# Mutating an antibody Fv against Leptospira TolC

The target is the outer membrane protein TolC from Leptospira ryugenii, possibly a single domain of it, and the binder is an antibody Fv.

Target sequence: MKIDEALQIMQSSLDSLKESEVIKVSIKVTPELVLLGKGSPFDSLGFVTLMTEMEDRMSRLTGQDIFFNIMEVSNFNIDNPFLSAQAFGEYMISLV

Starting Fv: VH: EVQLQESGPSLVKPSQTLSLTCSVTGDSVTSHGRSWIRKFPGNKLEYMGYISSDGGTYYHPSLKSRISITRDTSKNQYYLQLNSVTTEDTATYYCARVPAYYWGQGTSVTVSS VL: DIVLTQSPATLSVTPGDSVSLSCRASQSSVGYYHWYQQKSHESPRLLIKYVINRISGIPSRFSGSGSGTDFTLSINSVETEDFGMYFCQQAYYPPFTFGGGTKLEIK

This is the structural model for those sequences.
């Protein structure tokens, strides 16, 4: 899996969240999009729903049961949490 | 199919080191975080710690001074060492992938003189 | 540490009853709350991830709900295979913690 494919999975997941009205506005995935932390457009419900949508898409793609652990994302610090789409996309690639 | 299997002694004397092995099949030990979880008599679960896919470790603060989680990628195994055990460490020990969708069958360890 | 308090400690029911198991967190967190079932002589089994999301292969009679600090596992029409221990877990802020468990037993 390439980074562009990982970001497309994120985009498809966000489009689904908008369609179901879990988020109120359409959000474009860029490498700099903040998924969690300062500058994130997501509340707690939005964040965990996004994680679930991406897990489901990854599981269908790989034929495995995919569960994310954000503690596995490189340089993630729980005391000052921050996840960019780029960093999370690289983490997604490492799971396949 | 992903499988995890614990192995090690069922009886350990107080003050000794408890050493357990988790053998992983169906994926690489480095593909996900790998954890140790124990269940005490009375059905209380404790998340002891884990080793991340890149080798970083996290330990429960109450165990930090005496726990070590390591791995051997060539054997596809990871390990628990718990130093200076007491009878309060008597439990069933599980290895589990992080997050804990896949669990081993568990191994019962009694700490007794 | 986030302490998870499960209630009741024991729930005695007849097959066919519908039940709710409570899990209360000592502080608010991101929605990384999971539910596990553990039957006698078995390893724990993940039932529900992220408060509400049932794991593939788990019967539809199991459902999760809740927000903030209060979370519920519901079982509609308990079947005989459902008896055992149920644990909630928070898996966002280390140390990751489990609730004390609810034993679901036959009346």

The site on the target combines helical residues (S44, F47, V48, M51, T52, E55 and I70 to E72) with loop residues (L36, D65 to N69, I78 and P81). At the start, VL covers most of the hydrophobic surface, VH reaches the acidic D65 and E72, and both chains meet F67. Antibody residues carry a VH or VL label and are numbered sequentially along each chain.

All structures and changes in binding described here are computed, and none is measured. Each design is built on the current lead, initially the starting Fv, and compared with it.

## 1. VL Y93->Q

With Y93->Q in CDR-L3, predicted binding is essentially unchanged. The tyrosine rests against target I78, whereas glutamine only grazes it, which suggests that this ring contributes little. The starting Fv remains the current lead.

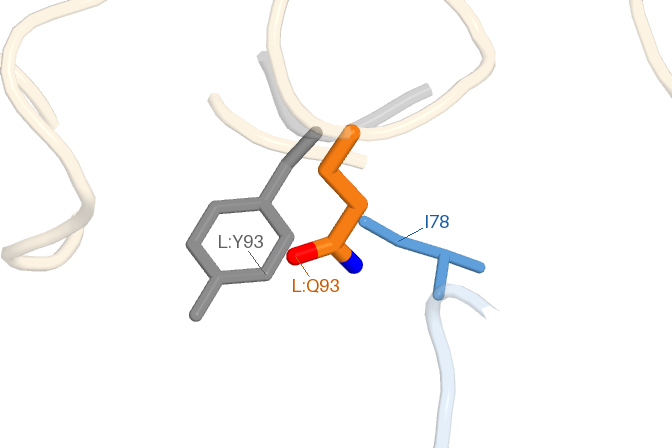
VL Y93->Q beside target I78, with the old side chain in gray, the new one in orange and the target in blue. In every panel, a dashed line is a polar contact in that particular model; the text follows the consensus of the predictions, so the two can differ.

## 2. VL Y32->F

The CDR-L1 mutation Y32->F comes out ahead in the prediction and becomes the current lead. Either ring lies against target F47, V48 and I70, and VL H34 and VL Y50 now also meet target F67. Phenylalanine probably suits this hydrophobic patch because it brings no hydroxyl that must shed water on binding.

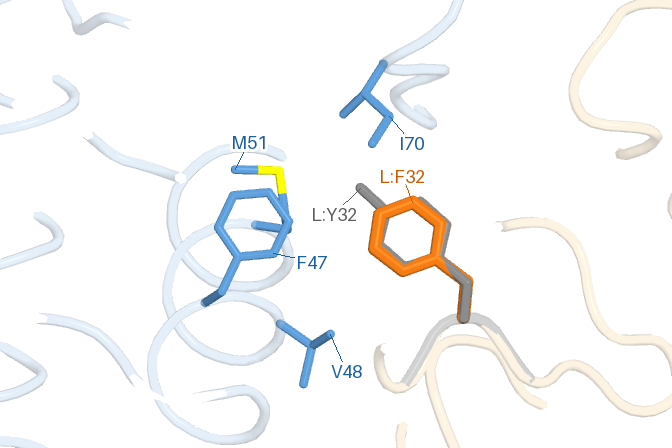
VL Y32->F with target F47, V48, M51 and I70.

## 3. VH G56->S and VH Y101->K

Combining G56->S in CDR-H2 with Y101->K in CDR-H3 improves predicted binding, and both are carried forward. VH position 56 makes no lasting contact as glycine or serine. VH Y101 lies against target D65 and F67; lysine gives up F67 but adds a salt bridge to D65. Charge pairing is a plausible explanation, although neither mutation is tested alone.

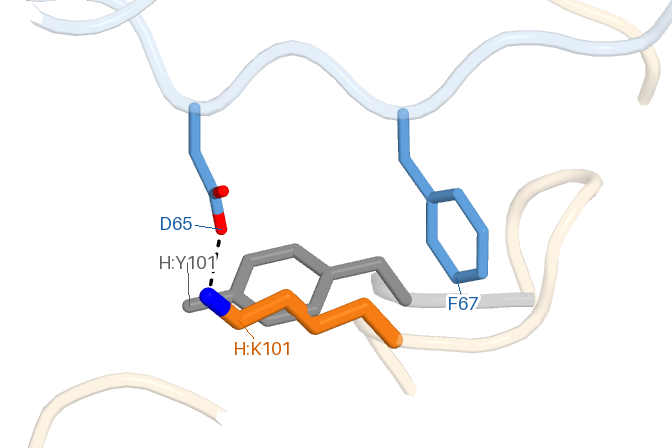
VH Y101->K with target D65 and F67.

## 4. VL K49->H and VL Y50->D

Framework K49->H together with Y50->D in CDR-L2 is expected to give a much weaker binder. In the current lead, VL K49 forms a salt bridge with target E55 and touches F67, while VL Y50 hydrogen-bonds to E55 and covers V48, M51 and F67.

The mutant cannot be placed reliably on the target, so its contacts are unknown. Removing a positive charge and adding a negative one near E55 is likely unfavorable, as is losing the large ring, but the effects cannot be separated. Both mutations are dropped.

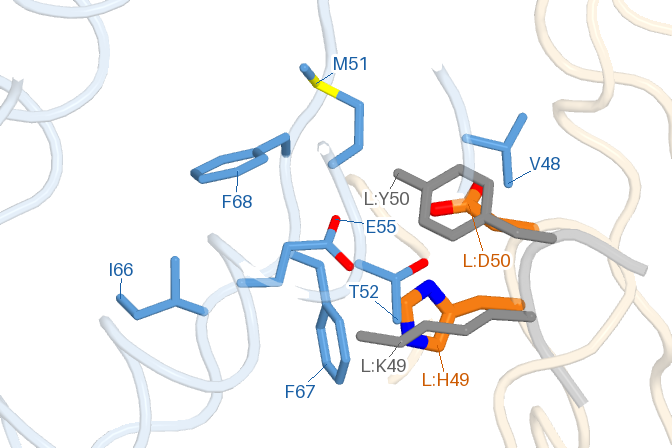
VL K49->H and VL Y50->D with target residues including V48, M51, E55 and F67.

## 5. VH D54->Y and VH P99->M

Predicted binding falls sharply with D54->Y in CDR-H2 and P99->M in CDR-H3, and neither is kept. The tyrosine makes fuller contact with target E72 than the aspartate does. However, VH P99 lies along target F67, F68 and N69, whereas methionine retains only F67, which VL Y50 no longer reaches. Proline may hold its loop in a complementary shape, though either mutation could be responsible.

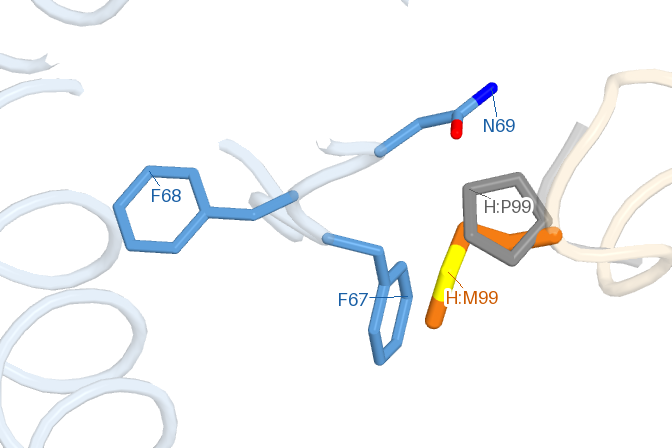
VH P99->M with target F67, F68 and N69.

## 6. VL G31->A

G31->A in CDR-L1 leaves predicted binding about where it was and is not adopted. The backbone hydrogen bond to target S44 survives, and the added methyl group meets S44 and V48. Elsewhere, VL Y92 gains target F76, while VL L46 and VL Y50 lose F67, so gains and losses may cancel.

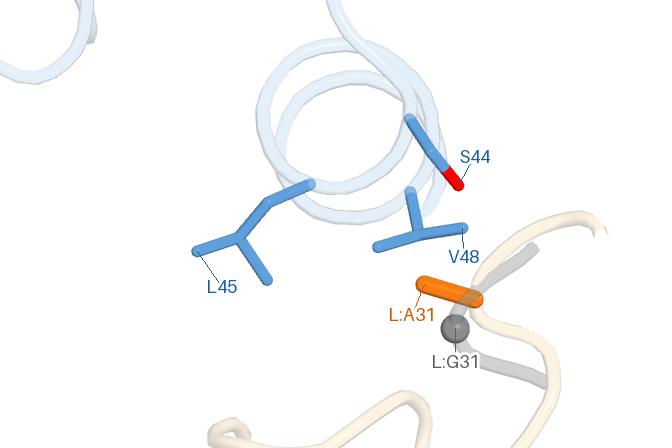
VL G31->A with target S44, L45 and V48.

## 7. VL P94->L

The design carrying P94->L in CDR-L3 is expected to be a stronger binder and becomes the current lead. Proline sits against target I78, while leucine only brushes M71 and I78, and VH K101 gains contact with target F67. The light contacts of leucine do not explain the gain; a less constrained loop backbone is one possibility.

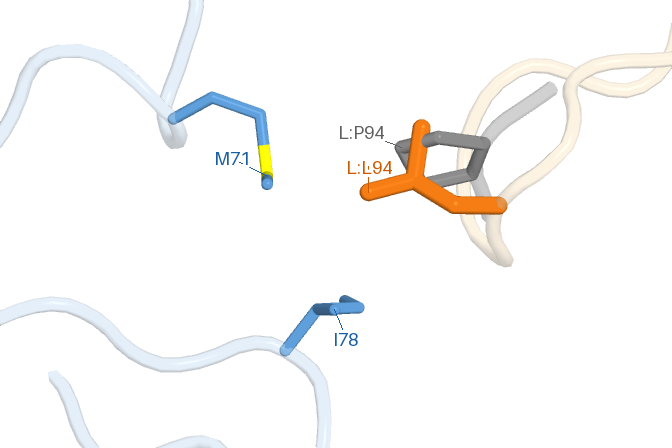
VL P94->L with target M71 and I78.

## 8. VL S29->L

S29->L in CDR-L1 comes out behind in the prediction and is set aside. Both side chains only skim target S44, so leucine adds hydrophobic bulk with little to bury it against. VH gains contacts with target D65 and E72, but VL Y92 loses target L36, which may be the more costly change.

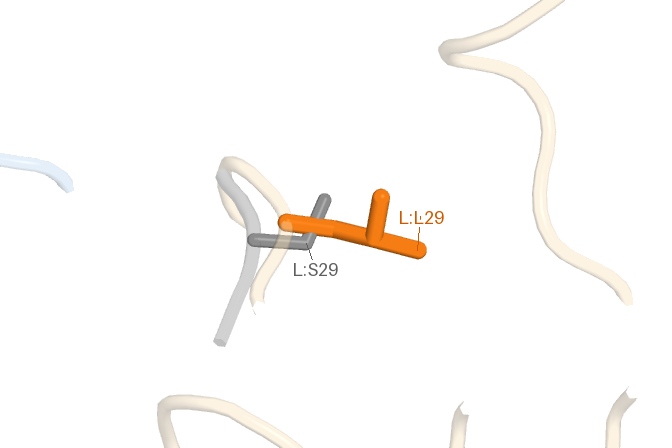
VL S29->L, with no target residue near enough to be drawn.

## 9. VL V30->R

Predicted binding is reduced by V30->R in CDR-L1, and valine stays. Valine sits against target F47, whereas arginine makes only glancing contact with L36, S44 and V48. Despite some new contacts elsewhere, hydrogen bonds are lost from VL G31, Y50 and N53 to target S44, E55 and T52, respectively. A long, charged side chain seems to unsettle the fit of VL against the helix.

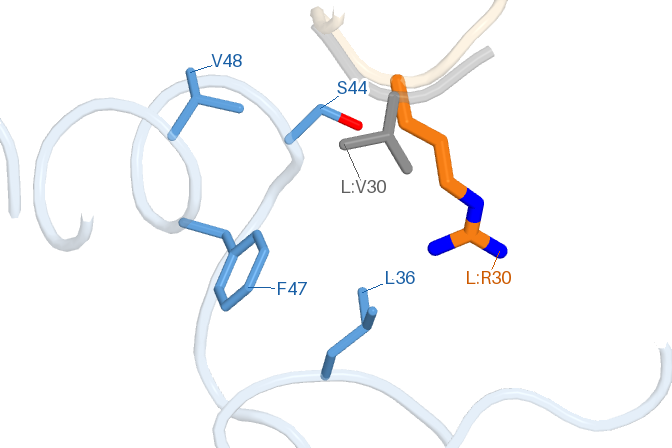
VL V30->R with target L36, S44, F47 and V48.

## 10. VL F32->Y

F32->Y, which restores the original CDR-L1 residue, is expected to give a weaker binder, so phenylalanine is retained. The ring still meets target F47, V48 and I70, although VH K101 loses target F67. The result mirrors design 2 in a different background and supports the inference that a hydroxyl is unwelcome on this patch.

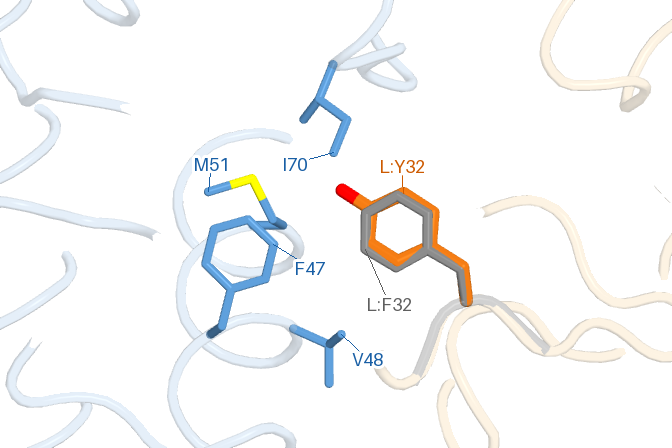
VL F32->Y with target F47, V48, M51 and I70.

## 11. VL Y92->V

With Y92->V in CDR-L3, the design comes out far behind in the prediction and is discarded. Tyrosine spans target L36, I70 and I78, but valine reaches only I78. Backbone hydrogen bonds to target S44 and E72 also disappear, and VL F32 loses target V48. New contacts, including a salt bridge from VH R97 to target D65, do not compensate. The site appears to need the reach of a large side chain.

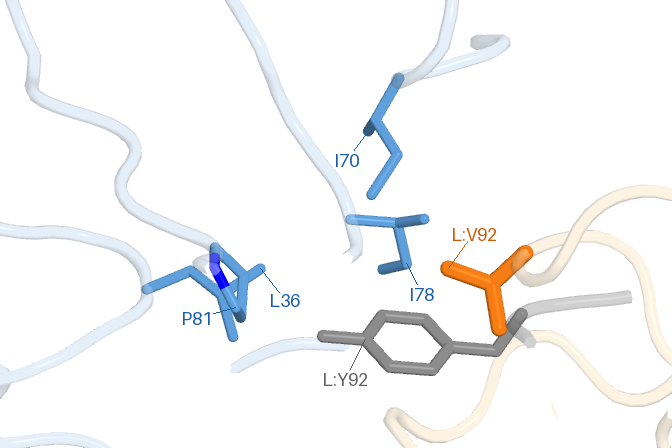
VL Y92->V with target L36, I70, I78 and P81.

## 12. VL F32->S

F32->S in CDR-L1 greatly reduces predicted binding and is not kept. Phenylalanine covers target F47, V48 and I70, while the serine variant yields no trustworthy model of the complex. Together with the tyrosine comparisons, this suggests that the patch needs both bulk and a nonpolar surface, neither of which serine offers.

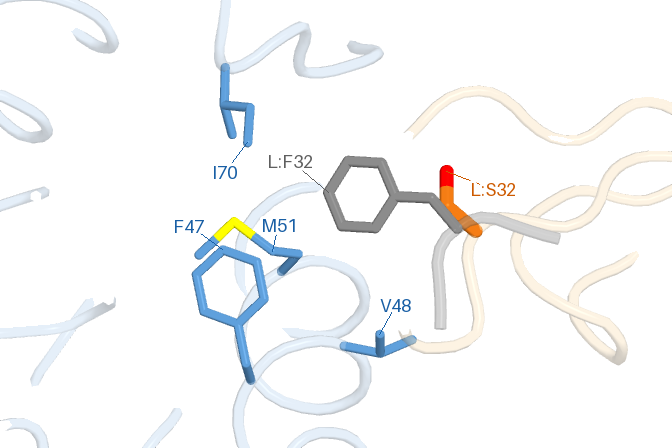
VL F32->S with target F47, V48, M51 and I70.

## 13. VH R97->Y

A much weaker binder is expected from R97->Y in CDR-H3, and the current lead stands. Arginine only grazes target D65 in that model, and tyrosine makes no persistent target contact, while VL F32 gains target M51. These small changes do not account for the loss. Arginine may support the loop or supply useful positive charge near D65.

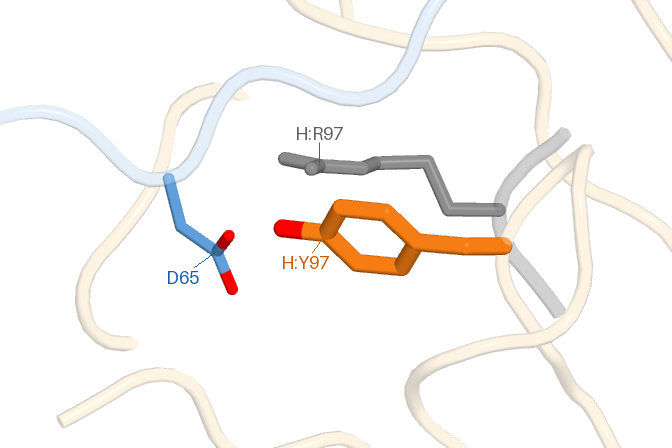
VH R97->Y with target D65.

## 14. VH D54->P

Predicted binding is strongly reduced with D54->P in CDR-H2, so aspartate remains. Neither residue does more than brush target E72, but neighboring VH S53 loses its side-chain hydrogen bond to it. VH K101 also loses target F67, while VH Y102 gains contact with D65. Since design 5 also replaces this aspartate and fares poorly, it may help shape the loop that presents VH S53.

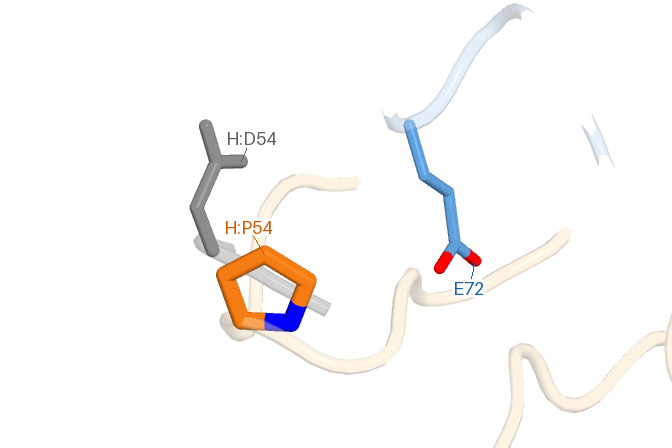
VH D54->P with target E72.

## 15. VH Y102->F

The CDR-H3 mutation Y102->F falls far behind in the prediction and is dropped. In the current lead, tyrosine hydrogen-bonds to target D65; phenylalanine cannot, and makes only marginal contact. VH P99 also loses target F68 and N69. Unlike the hydroxyl at VL position 32, this one has a polar partner and probably helps anchor the loop.

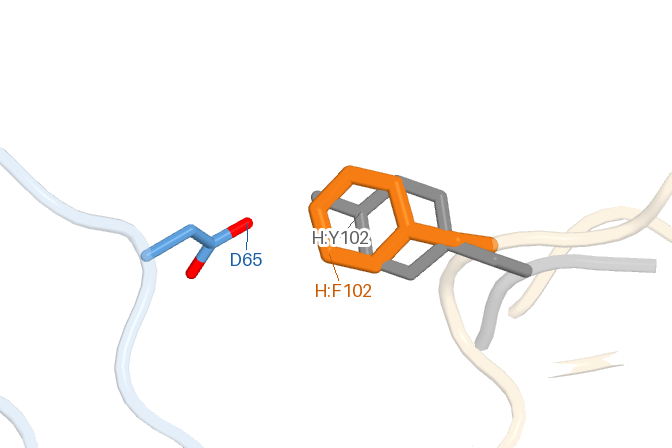
VH Y102->F with target D65.

## 16. VL Y50->H

Y50->H in CDR-L2 is expected to bind far more weakly, and tyrosine is kept. Histidine preserves the hydrogen bond to target E55 and the contacts with V48 and F67, but no longer lies closely against E55. VL H34 gains target F67 as VH K101 loses it. The hydrogen bond alone appears insufficient, and the larger, more hydrophobic tyrosine ring probably fits better.

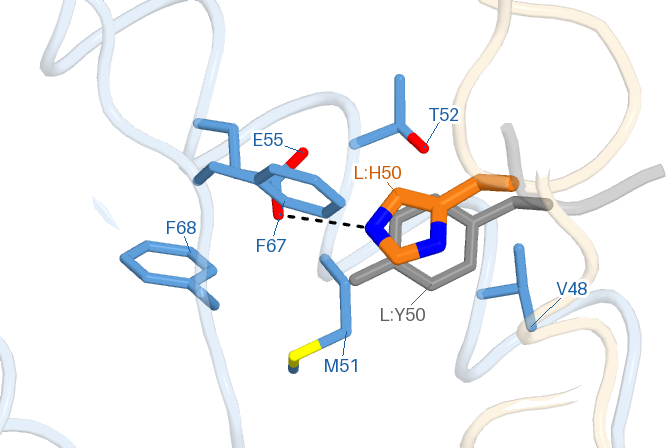
VL Y50->H with target residues including V48, M51, E55 and F67.

## 17. VL N53->S

Predicted binding is improved by N53->S in CDR-L2, which joins the current lead. Asparagine both hydrogen-bonds to target T52 and presses against it, whereas serine keeps only the bond. VH K101 loses target F67. No added contact explains the gain, but the shorter side chain may make the bond with less crowding.

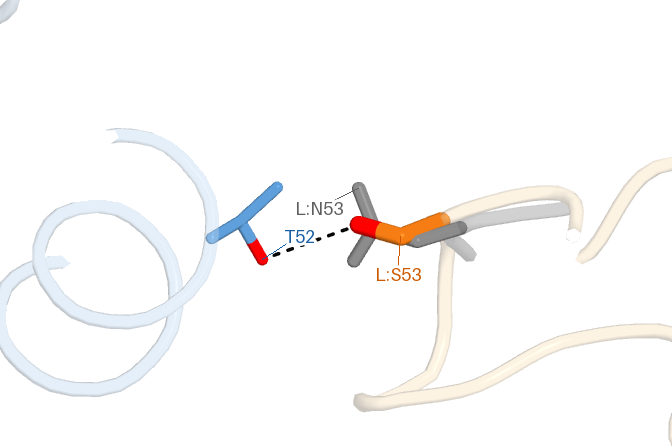
VL N53->S with target T52.

## The resulting design and what the target favors

Design 17 is the best overall, with a confidently modelled interface and predicted binding far stronger than that of the starting Fv. It carries VH G56->S, VH Y101->K, VL Y32->F, VL P94->L and VL N53->S.

Final Fv: VH: EVQLQESGPSLVKPSQTLSLTCSVTGDSVTSHGRSWIRKFPGNKLEYMGYISSDGSTYYHPSLKSRISITRDTSKNQYYLQLNSVTTEDTATYYCARVPAKYWGQGTSVTVSS VL: DIVLTQSPATLSVTPGDSVSLSCRASQSSVGFYHWYQQKSHESPRLLIKYVISRISGIPSRFSGSGSGTDFTLSINSVETEDFGMYFCQQAYYLPFTFGGGTKLEIK

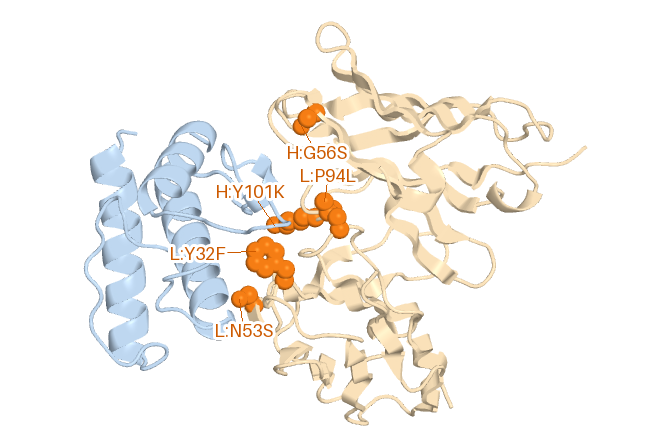
The final complex, with the target in pale blue, the binder in pale orange and the side chains that differ from the start as orange spheres.

The predictions favor large aromatic side chains over the target's hydrophobic surface: phenylalanine at VL 32 against F47, V48 and I70, tyrosine at VL 92 across L36, I70 and I78, and tyrosine at VL 50 over V48, M51 and F67. Valine suits VL 30 beside target F47, and leucine is preferred to proline at VL 94. VH P99 follows target F67 to N69, though its role is never isolated.

The target's polar residues appear to want hydrogen-bond donors and positive charge. VH Y102 and K101 engage target D65, VL K49 and Y50 engage E55, VH S53 serves E72, and the small VL S53 serves T52. Both lysines are assessed only in paired mutations.

The predictions disfavor smaller side chains at VL 32, 50 and 92, an added hydroxyl at VL 32, a missing one at VH 102, and the bulkier replacements tried at VL 29 and 30. They also favor keeping VH D54 and R97, even though both have little direct contact with the target.